Mutating a nanobody against a CinA C-terminal domain-containing protein

The target was a CinA C-terminal domain-containing protein from Pseudomonadota.

Target sequence: MQSVEQVVSFLEKYQLSLVTAESCTGGMMASLLAGVPGCGAVLDRGYVAYSPEAKQQCLGVDPGTIARYGLTSEEVAREMALGALDNSEANVALANTGLAEAEGEMDGLVCFACAMLMDGEPWVVSEHLRFDGERNQVREAAARHGLLQLPYYYERLRQAVAAKLPIEAAGG

Starting nanobody, numbered sequentially along the chain: EVQLVESGGGLVQAGGSLRLSCAASGSIASFYLVGWYRQAPGKQRVVVASIRRGGRIYYSNSVKGRFTISRDNAKNTVYLQMNSLKPEDTAVYYCWLFKSIDDQYWGQGTQVTVSS

Co-folded model of the target and the binder:
């Protein structure tokens, strides 16, 4: 996917309504979409949640997940995405949590998650990447990456759903 | 660890009603969703109904209007009221509690048989 305009067209084509949940990108994913004429058909709402308390209160992120995996983790991003779905009218959620500037290996690390409910079941994909550059360059690159990857995340979710075999009666 | 006990299944005549219960050994209030699956003979296990933490409810098209899901967080119990039962509803019904992607819990199942 090469442009945000193409992401809006993608969302329209598949009848997707998006909710965003952002930390270090500060609402930039939602803002990039809002810049495209016609975005009102595909963007439901956006959440910006920096603090652990905000992630818990606004998005229902489990404090245990934060304690176990840290704020910058795919696990927290996945719960941010699921929480955004629960608190919105959207049918797809895109979340990120990251450190636009930090010491060592954490510098520029951003975790992404994309979630959907399909026939009453939650499905989630996630990834993490490191972005080079100064703080705002990282924030901008991460926001664009998350949006431009949305068609890929959606196809991964569809493939996972299609590959799902019967859930066997002997759960554990 | 959360343990689940389903009850309320059995044999019932078509048009009748049953109420399934799923009692959890711990708190379910914070779980992302709670729900019921069923698996008919020779068929795939499918979602019947679910409730998200925010209160939004899903019903499969085959049960909409006939089944009602509810939860009692004080008793850590999920219910499925099944009315106007049809032979097609014959299945093993499983309680399903979804805390997170990595924390899901399943009951052992309760048989529902609807005779014509």
């Amino acid at each position: 996917m090469q442009s945000v305009e193409q992401v809006v067209s993608f969302l329209e084509k598949y009848q997707l309504s998006l909710v965003t949940a952002e930390s270090c990108t500060g609402g930039m994913m939602a803002s990039l979409l809002a810049g495209v004429p016609g975005c009102g058909a595909v963007l439901d709402r956006g959440y910006v949640a920096y603090s652990p308390e905000a992630k818990q209160q606004c998005l229902g992120v489990d404090p245990g997940t934060i304690a176990r995996y840290g704020l910058t983790s795919e696990e927290v991003a996945r719960e941010m995405a699921l929480g955004a779905l629960d608190n919105s009218e959207a049918n797809v959620a895109l979340a990120n949590t990251g450190l636009a500037e930090a010491e060592g290996e954490m510098d520029g690390l951003v975790c992404f998650a994309c979630a959907m409910l399909m026939d009453g079941e939650p499905w989630v994909v996630s990834e993490h990447l490191r972005f080079d550059g100064e703080r705002n360059q990282v924030r901008e690159a991460a926001a664009r990456h998350g949006l431009l990857q949305l068609p890929y995340y959606y196809e991964r979710l569809r493939q996972a759903v299609a590959a799902k075999l019967p859930i066997e009666a002997a759960g554990g | 660890e959360v343990q689940l006990v389903e009850s309320g299944g059995g044999l019932v005549q078509a048009g009748g009603s049953l109420r399934l219960s799923c009692a959890a050994s711990g708190s379910i209030a914070s779980f992302y969703l709670v729900g019921w699956y069923r698996q008919a003979p020779g068929k795939q296990r499918v979602v019947v109904a679910s409730i998200r933490r925010g209160g939004r409810i899903y019903y499969s098209n085959s049960v909409k209007g006939r089944f009602t899901i509810s939860r009692d967080n004080a008793k850590n119990t999920v219910y499925l009221q099944m009315n106007s039962l049809k032979p097609e509803d014959t299945a093993v019904y499983y309680c399903w509690l979804f805390k997170s992607i990595d924390d899901q819990y399943w009951g052992q199942g309760t048989q529902v048989t609807v005779s014509s």

All structures and outcomes were computed rather than measured, so every effect on binding is a prediction.

1. The p.Tyr32Glu/p.Arg52Gly variant was predicted to be severely damaging and could not be placed reliably. Tyr32 in CDR1 had rested against target Leu82, Asp86 and Pro122, while Arg52 in CDR2 had formed a salt bridge with Asp86. Removing that positive charge and adding an acid nearby probably made a poor match for the aspartate.

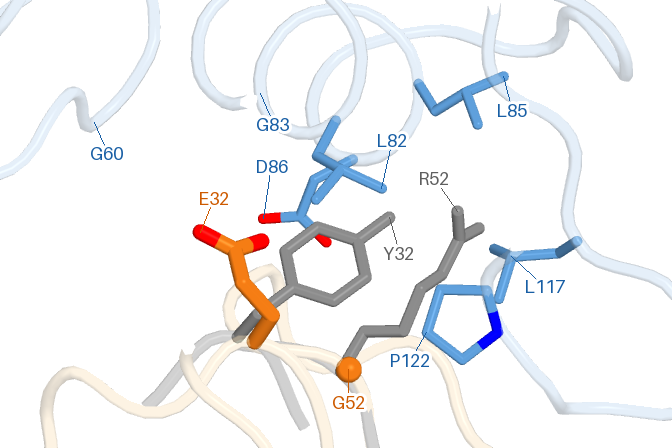
Mutations p.Tyr32Glu/p.Arg52Gly, laid onto the baseline pose near target Leu82, Asp86 and Pro122, with old side chains gray, new ones orange and target residues blue. In every panel, a dashed line is a polar contact in that particular model; the text goes by what most predictions agree on, which may be fewer bonds.

2. With p.Arg53Asn, computed binding went down sharply. This CDR2 arginine had lain against target Gly60, and its replacement left no dependable binding mode. Asparagine may have been too short to cover the loop, although so modest a contact hardly explained the size of the loss.

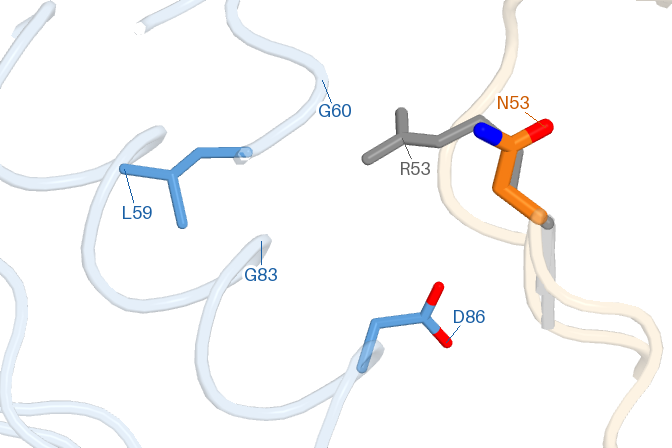
Mutation p.Arg53Asn near target Leu59 and Gly60.

3. The p.Arg53Lys/p.Ile101Gln variant ranked far lower, with its placement uncertain. Lysine kept the charge beside target Gly60 but lacked arginine's flat guanidinium group. In CDR3, glutamine put a polar amide where isoleucine had met the nonpolar target Val124. Either could have been responsible.

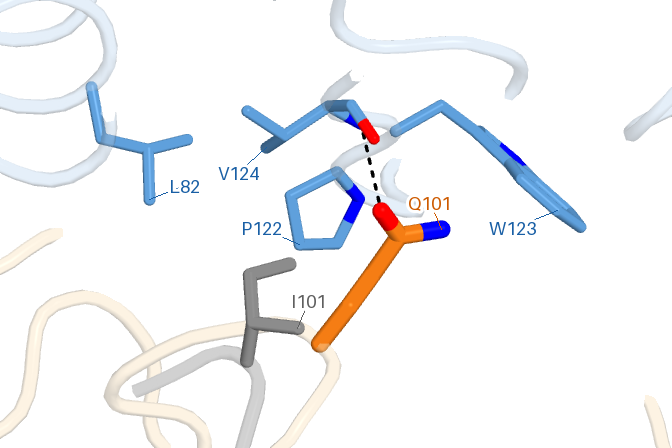
Mutation p.Ile101Gln near target Pro122 and Val124.

4. Combining p.Arg56Tyr/p.Tyr58His in CDR2 gave a large predicted loss and no trustworthy complex. Arg56 had paired with target Glu89 and hydrogen-bonded to the Ser88 backbone, while Tyr58 had covered target Asp119 and Gly120. The variant gave up both a positive charge and some ring surface.

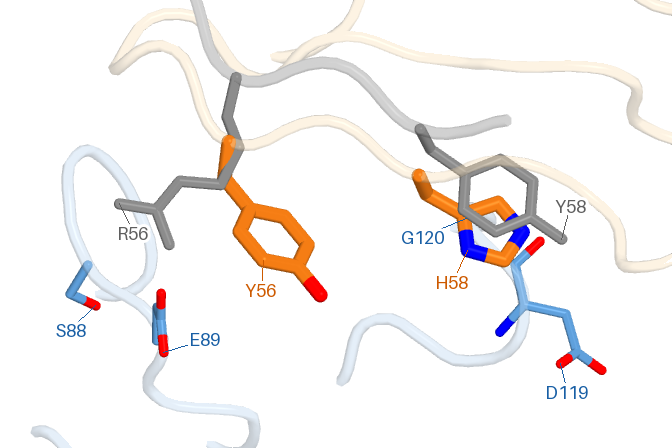
Mutations p.Arg56Tyr/p.Tyr58His near target Ser88, Glu89, Asp119 and Gly120.

5. The modelled interface deteriorated greatly with p.Phe98Tyr. Phenylalanine in CDR3 had contacted target Leu82 and Pro122, whereas tyrosine here retained only Pro122. The added hydroxyl was probably ill suited to this hydrophobic patch.

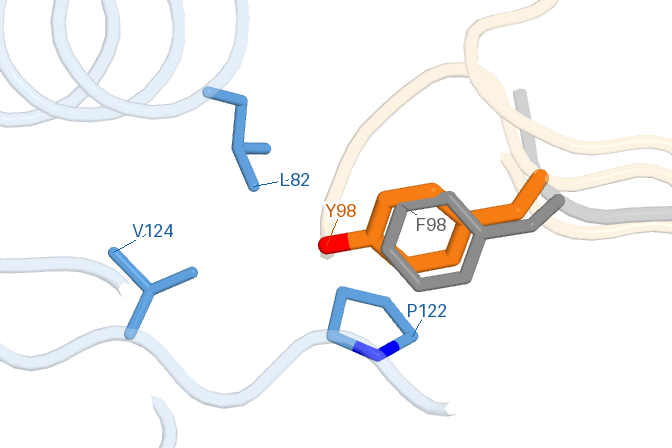
Mutation p.Phe98Tyr near target Leu82 and Pro122.

6. The p.Arg52Lys/p.Arg53Lys variant was predicted to be highly damaging, and its position was unresolved. The arginines had engaged target Leu85, Asp86, Leu117 and Gly60. Since both charges were conserved, arginine's shape or hydrogen-bonding capacity seemed to matter at one or both sites.

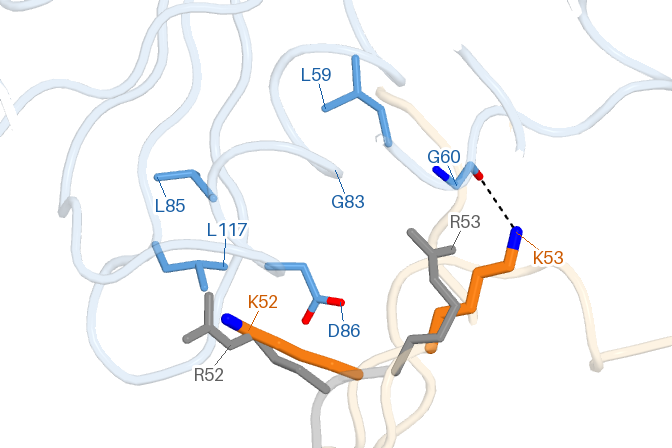
Mutations p.Arg52Lys/p.Arg53Lys near target Gly60, Leu85, Asp86 and Leu117.

7. With p.Gly54Ser, computed binding went up. This CDR2 position kept its backbone hydrogen bond to target Asp86 and added another through the serine hydroxyl. Binder Ser50 also gained a hydrogen bond to the backbone of target Gly120. A small donor apparently suited the space beside the carboxylate, and this variant became the baseline.

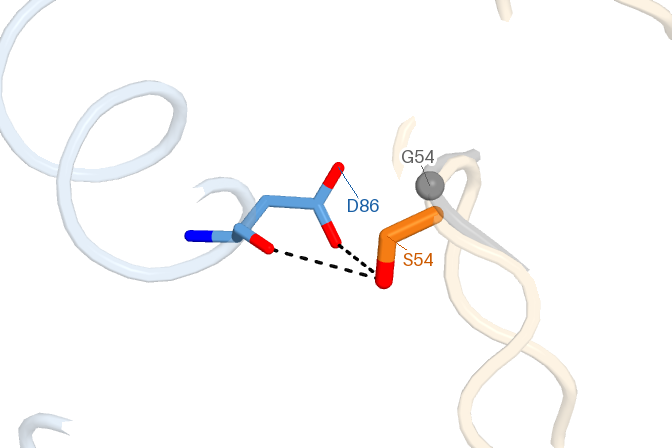
Mutation p.Gly54Ser beside target Asp86.

8. The p.Leu33Ala/p.Arg53His variant ranked far below the new baseline. Leu33 in CDR1 had leaned on target Pro122, but alanine made no lasting contact. Arg53 had grazed target Leu59, Gly60, Gly83 and Asp86, while histidine brushed only Asp86. The nanobody moved and lost its Ser50 hydrogen bond, suggesting that the shorter side chains gave too little support.

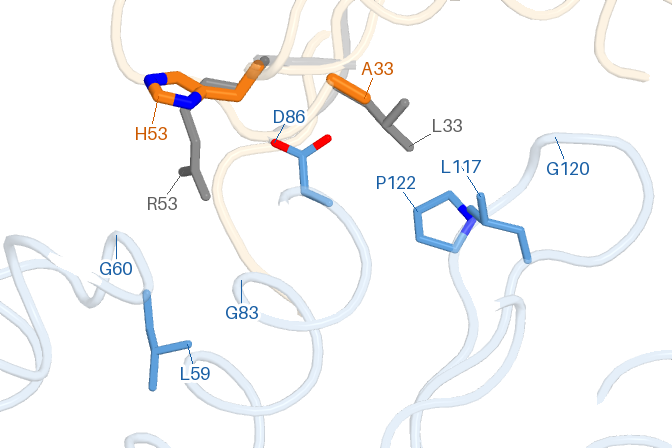
Mutations p.Leu33Ala/p.Arg53His near target Gly60, Asp86 and Pro122.

9. A large predicted loss followed p.Arg56Gln/p.Asp102Arg. Glutamine gave up the salt bridge to target Glu89. In CDR3, arginine abandoned the bridge from Asp102 to target Arg78 and only skimmed target Tyr69. The binder also shifted, losing Ser54's side-chain bond to target Asp86. These losses probably outweighed any relief from removing an acid near target Glu75.

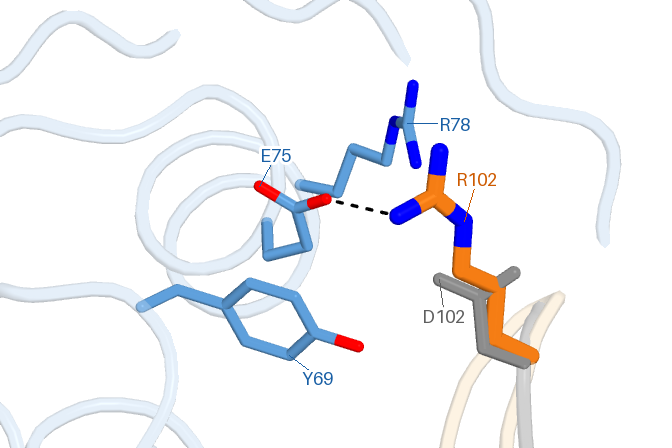
Mutation p.Asp102Arg near target Tyr69, Glu75 and Arg78.

10. The p.Ser100Val variant ranked lower. Valine in CDR3 pressed against target Glu79, which serine had scarcely reached, but the nanobody repositioned and Arg52 lost its salt bridge to target Asp86. A nonpolar contact with an acidic residue was probably poor compensation.

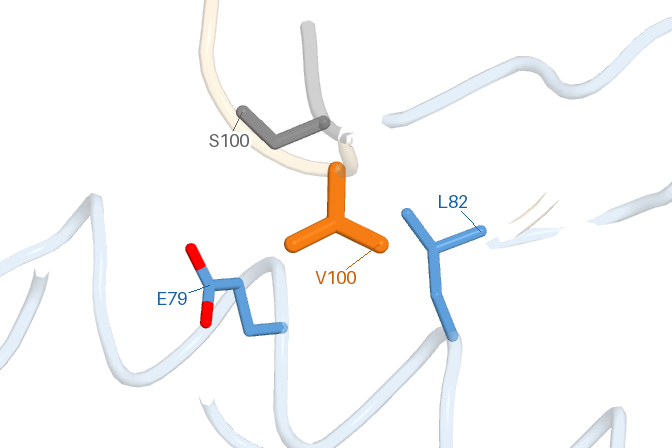
Mutation p.Ser100Val near target Glu79 and Leu82.

11. Computed binding went down steeply with p.Arg52Lys/p.Ser100Tyr, and no credible arrangement emerged. The variant altered the salt-bridge partner of target Asp86 and put a bulky ring at a position bordering target Glu79. Their effects could not be separated.

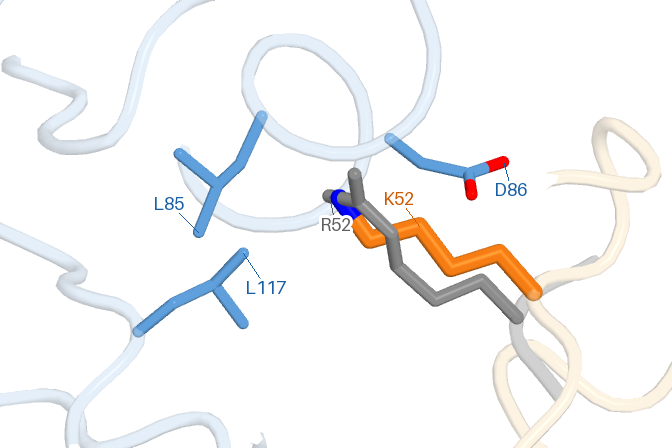
Mutation p.Arg52Lys near target Leu85, Asp86 and Leu117.

12. On its own, p.Tyr58Asn was predicted to be very damaging. Asparagine preserved a hydrogen bond to the backbone of target Asp119 and contact with Gly120, but no longer lay against Asp119. The broad aromatic surface therefore seemed to supply something that hydrogen bonding could not.

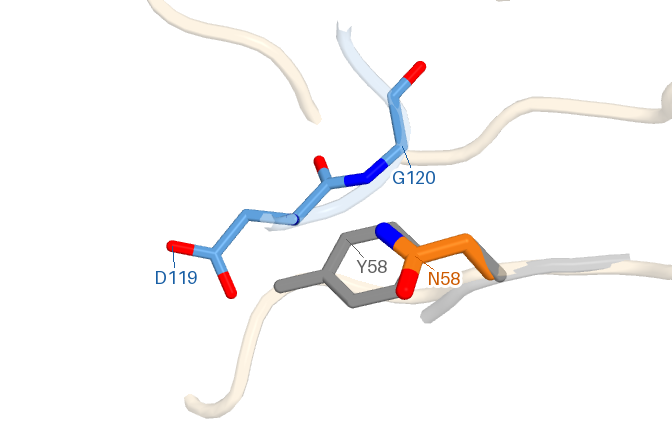
Mutation p.Tyr58Asn beside target Asp119 and Gly120.

13. With p.Tyr32Arg/p.Phe98Tyr, the modelled interface deteriorated markedly. Arg32 formed a salt bridge with target Asp86 and hydrogen bonds to the Leu59 and Gly60 backbones, while Tyr98 contacted both target Leu82 and Pro122. However, the binder moved, breaking the Arg52 salt bridge, the Ser54 backbone bond and the Ser50 bond. Arg32 may have competed with CDR2 for Asp86, though p.Phe98Tyr had already been damaging alone.

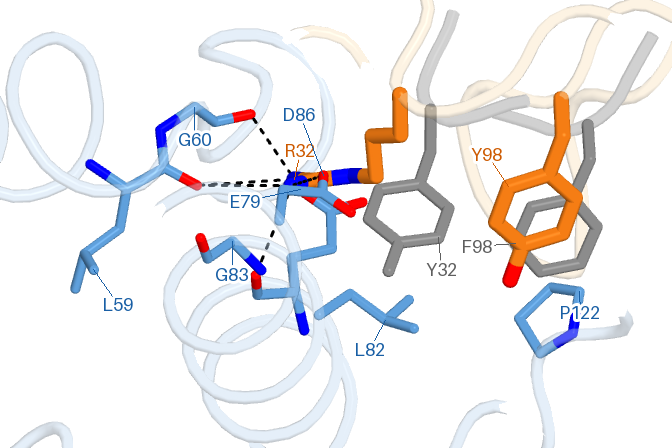
Mutations p.Tyr32Arg/p.Phe98Tyr near target Leu59, Gly60, Leu82, Asp86 and Pro122.

14. Alone, p.Arg52Lys produced a large predicted loss. Lysine still touched target Asp86 and Leu117 but formed no salt bridge, and binder Ile101 lost contact with target Val124. Arginine's reach and forked tip were probably needed to engage the carboxylate, which could also account for the earlier variants containing Lys52.

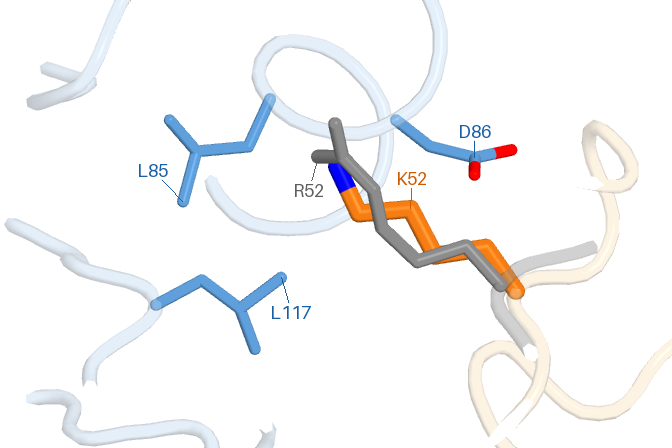
Mutation p.Arg52Lys beside target Asp86 and Leu117.

15. The p.Arg56Lys/p.Ser100Asp variant was predicted to be advantageous. Lys56 exchanged the salt bridge with target Glu89 for hydrogen bonds to the Asp86 and Ser88 backbones. Asp100 formed a salt bridge with target Arg78, despite lying near the like-charged Glu79. As the binder resettled, its Tyr32, Trp96 and Ile101 gained contacts with target Pro122, Glu121 and Arg78, respectively. Neither mutation could be credited alone, and both entered the baseline.

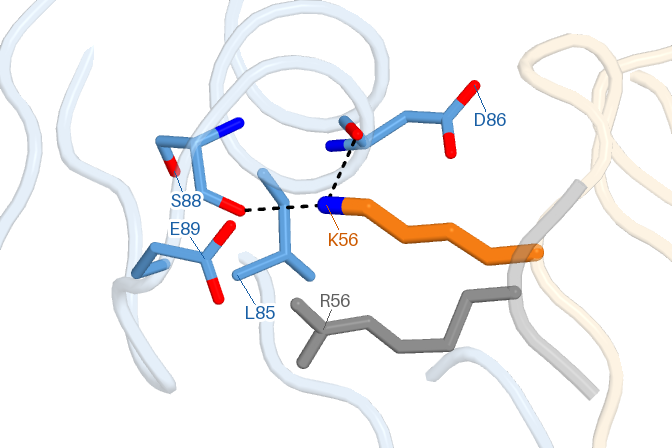
Mutation p.Arg56Lys near target Asp86, Ser88 and Glu89.

16. The p.Leu33Ile/p.Ile101Val variant ranked much lower than this baseline. Ile33 still met target Pro122, but the shorter Val101 kept only target Arg78 and lost Val124. The nanobody's orientation changed, costing the Tyr32 contact with Pro122 and the Ser50 hydrogen bond, although Arg53 gained a bond to the target Gly60 backbone. Exact hydrophobic shape appeared to matter at one or both positions.

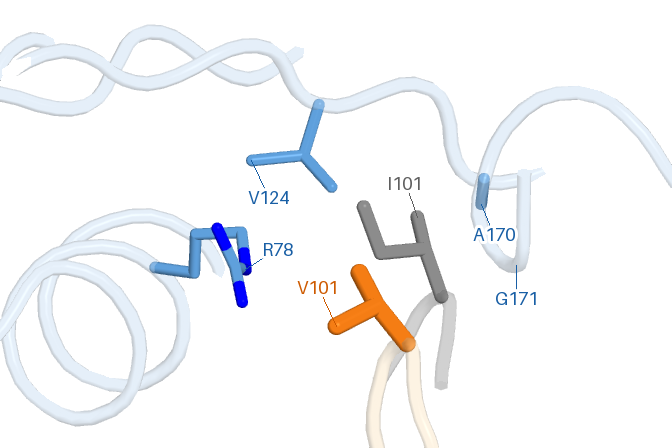
Mutation p.Ile101Val near target Arg78 and Val124.

17. Introducing p.Lys56His/p.Tyr58Thr brought a heavy predicted loss, with no well-defined complex. Histidine probably lacked the reach for lysine's bonds to the target Asp86 and Ser88 backbones. Threonine removed the ring over target Asp119 and Gly120, as the damaging p.Tyr58Asn had done.

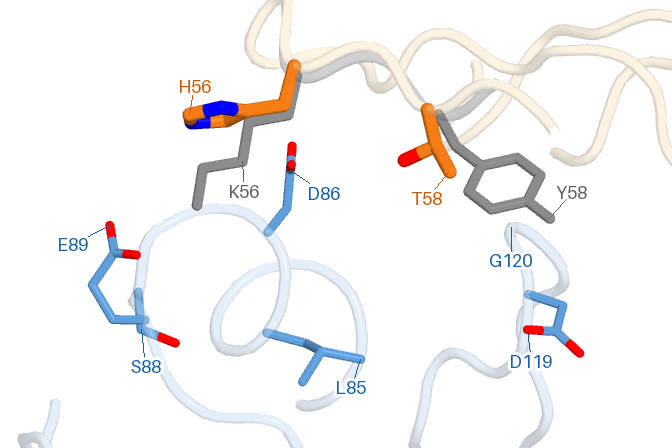
Mutations p.Lys56His/p.Tyr58Thr, laid onto the baseline pose near target Asp86, Ser88, Asp119 and Gly120.

18. With p.Tyr32Leu, computed binding went down drastically, and the nanobody could not be positioned with confidence. Tyrosine had spanned target Leu82, Asp86 and Pro122. Leucine kept a hydrophobic character but presumably could not cover the same surface.

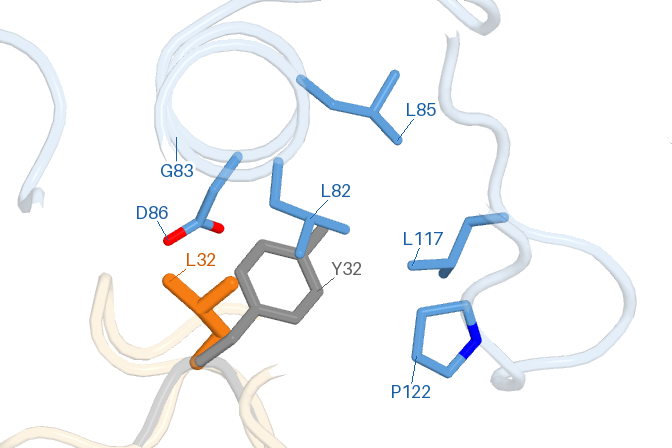
Mutation p.Tyr32Leu, laid onto the baseline pose near target Leu82, Asp86 and Pro122.

The best design was variant 15, carrying p.Gly54Ser/p.Arg56Lys/p.Ser100Asp. It ranked far higher than the starting nanobody, and its interface was predicted with confidence.

Final sequence: EVQLVESGGGLVQAGGSLRLSCAASGSIASFYLVGWYRQAPGKQRVVVASIRRSGKIYYSNSVKGRFTISRDNAKNTVYLQMNSLKPEDTAVYYCWLFKDIDDQYWGQGTQVTVSS

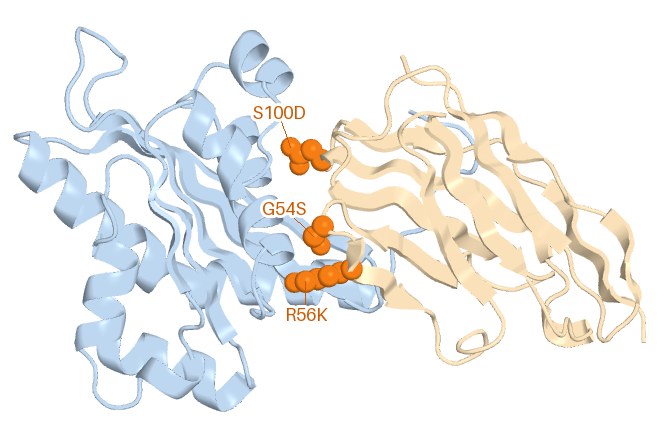
The final complex, with the target pale blue, the binder pale orange and side chains that differ from the start shown as orange spheres.

Overall, the predictions favored a CDR2 organized around target Asp86, with Arg52 supplying the salt bridge and Ser54 a small hydrogen-bond donor. They also favored Arg53 along the target Gly60 loop and the Tyr58 ring over target Asp119 and Gly120. Lys56, bonded to the target backbone, and Asp100, joining Asp102 at target Arg78, were favored as a pair.

On the nonpolar patch formed by target Leu82, Pro122 and Val124, the models preferred binder Tyr32, Leu33, Phe98 and Ile101, although positions 33 and 101 were never changed alone. Binder Tyr37, Arg45, Trp96 and Lys99 contacted target Glu121, Ile167, Pro122 and Asp62, respectively, but went untested. The predictions argued against lysine at 52, smaller side chains at 32, 53 or 58, a hydroxyl at 98, valine at 100, and new contacts gained at the expense of the network around target Asp86.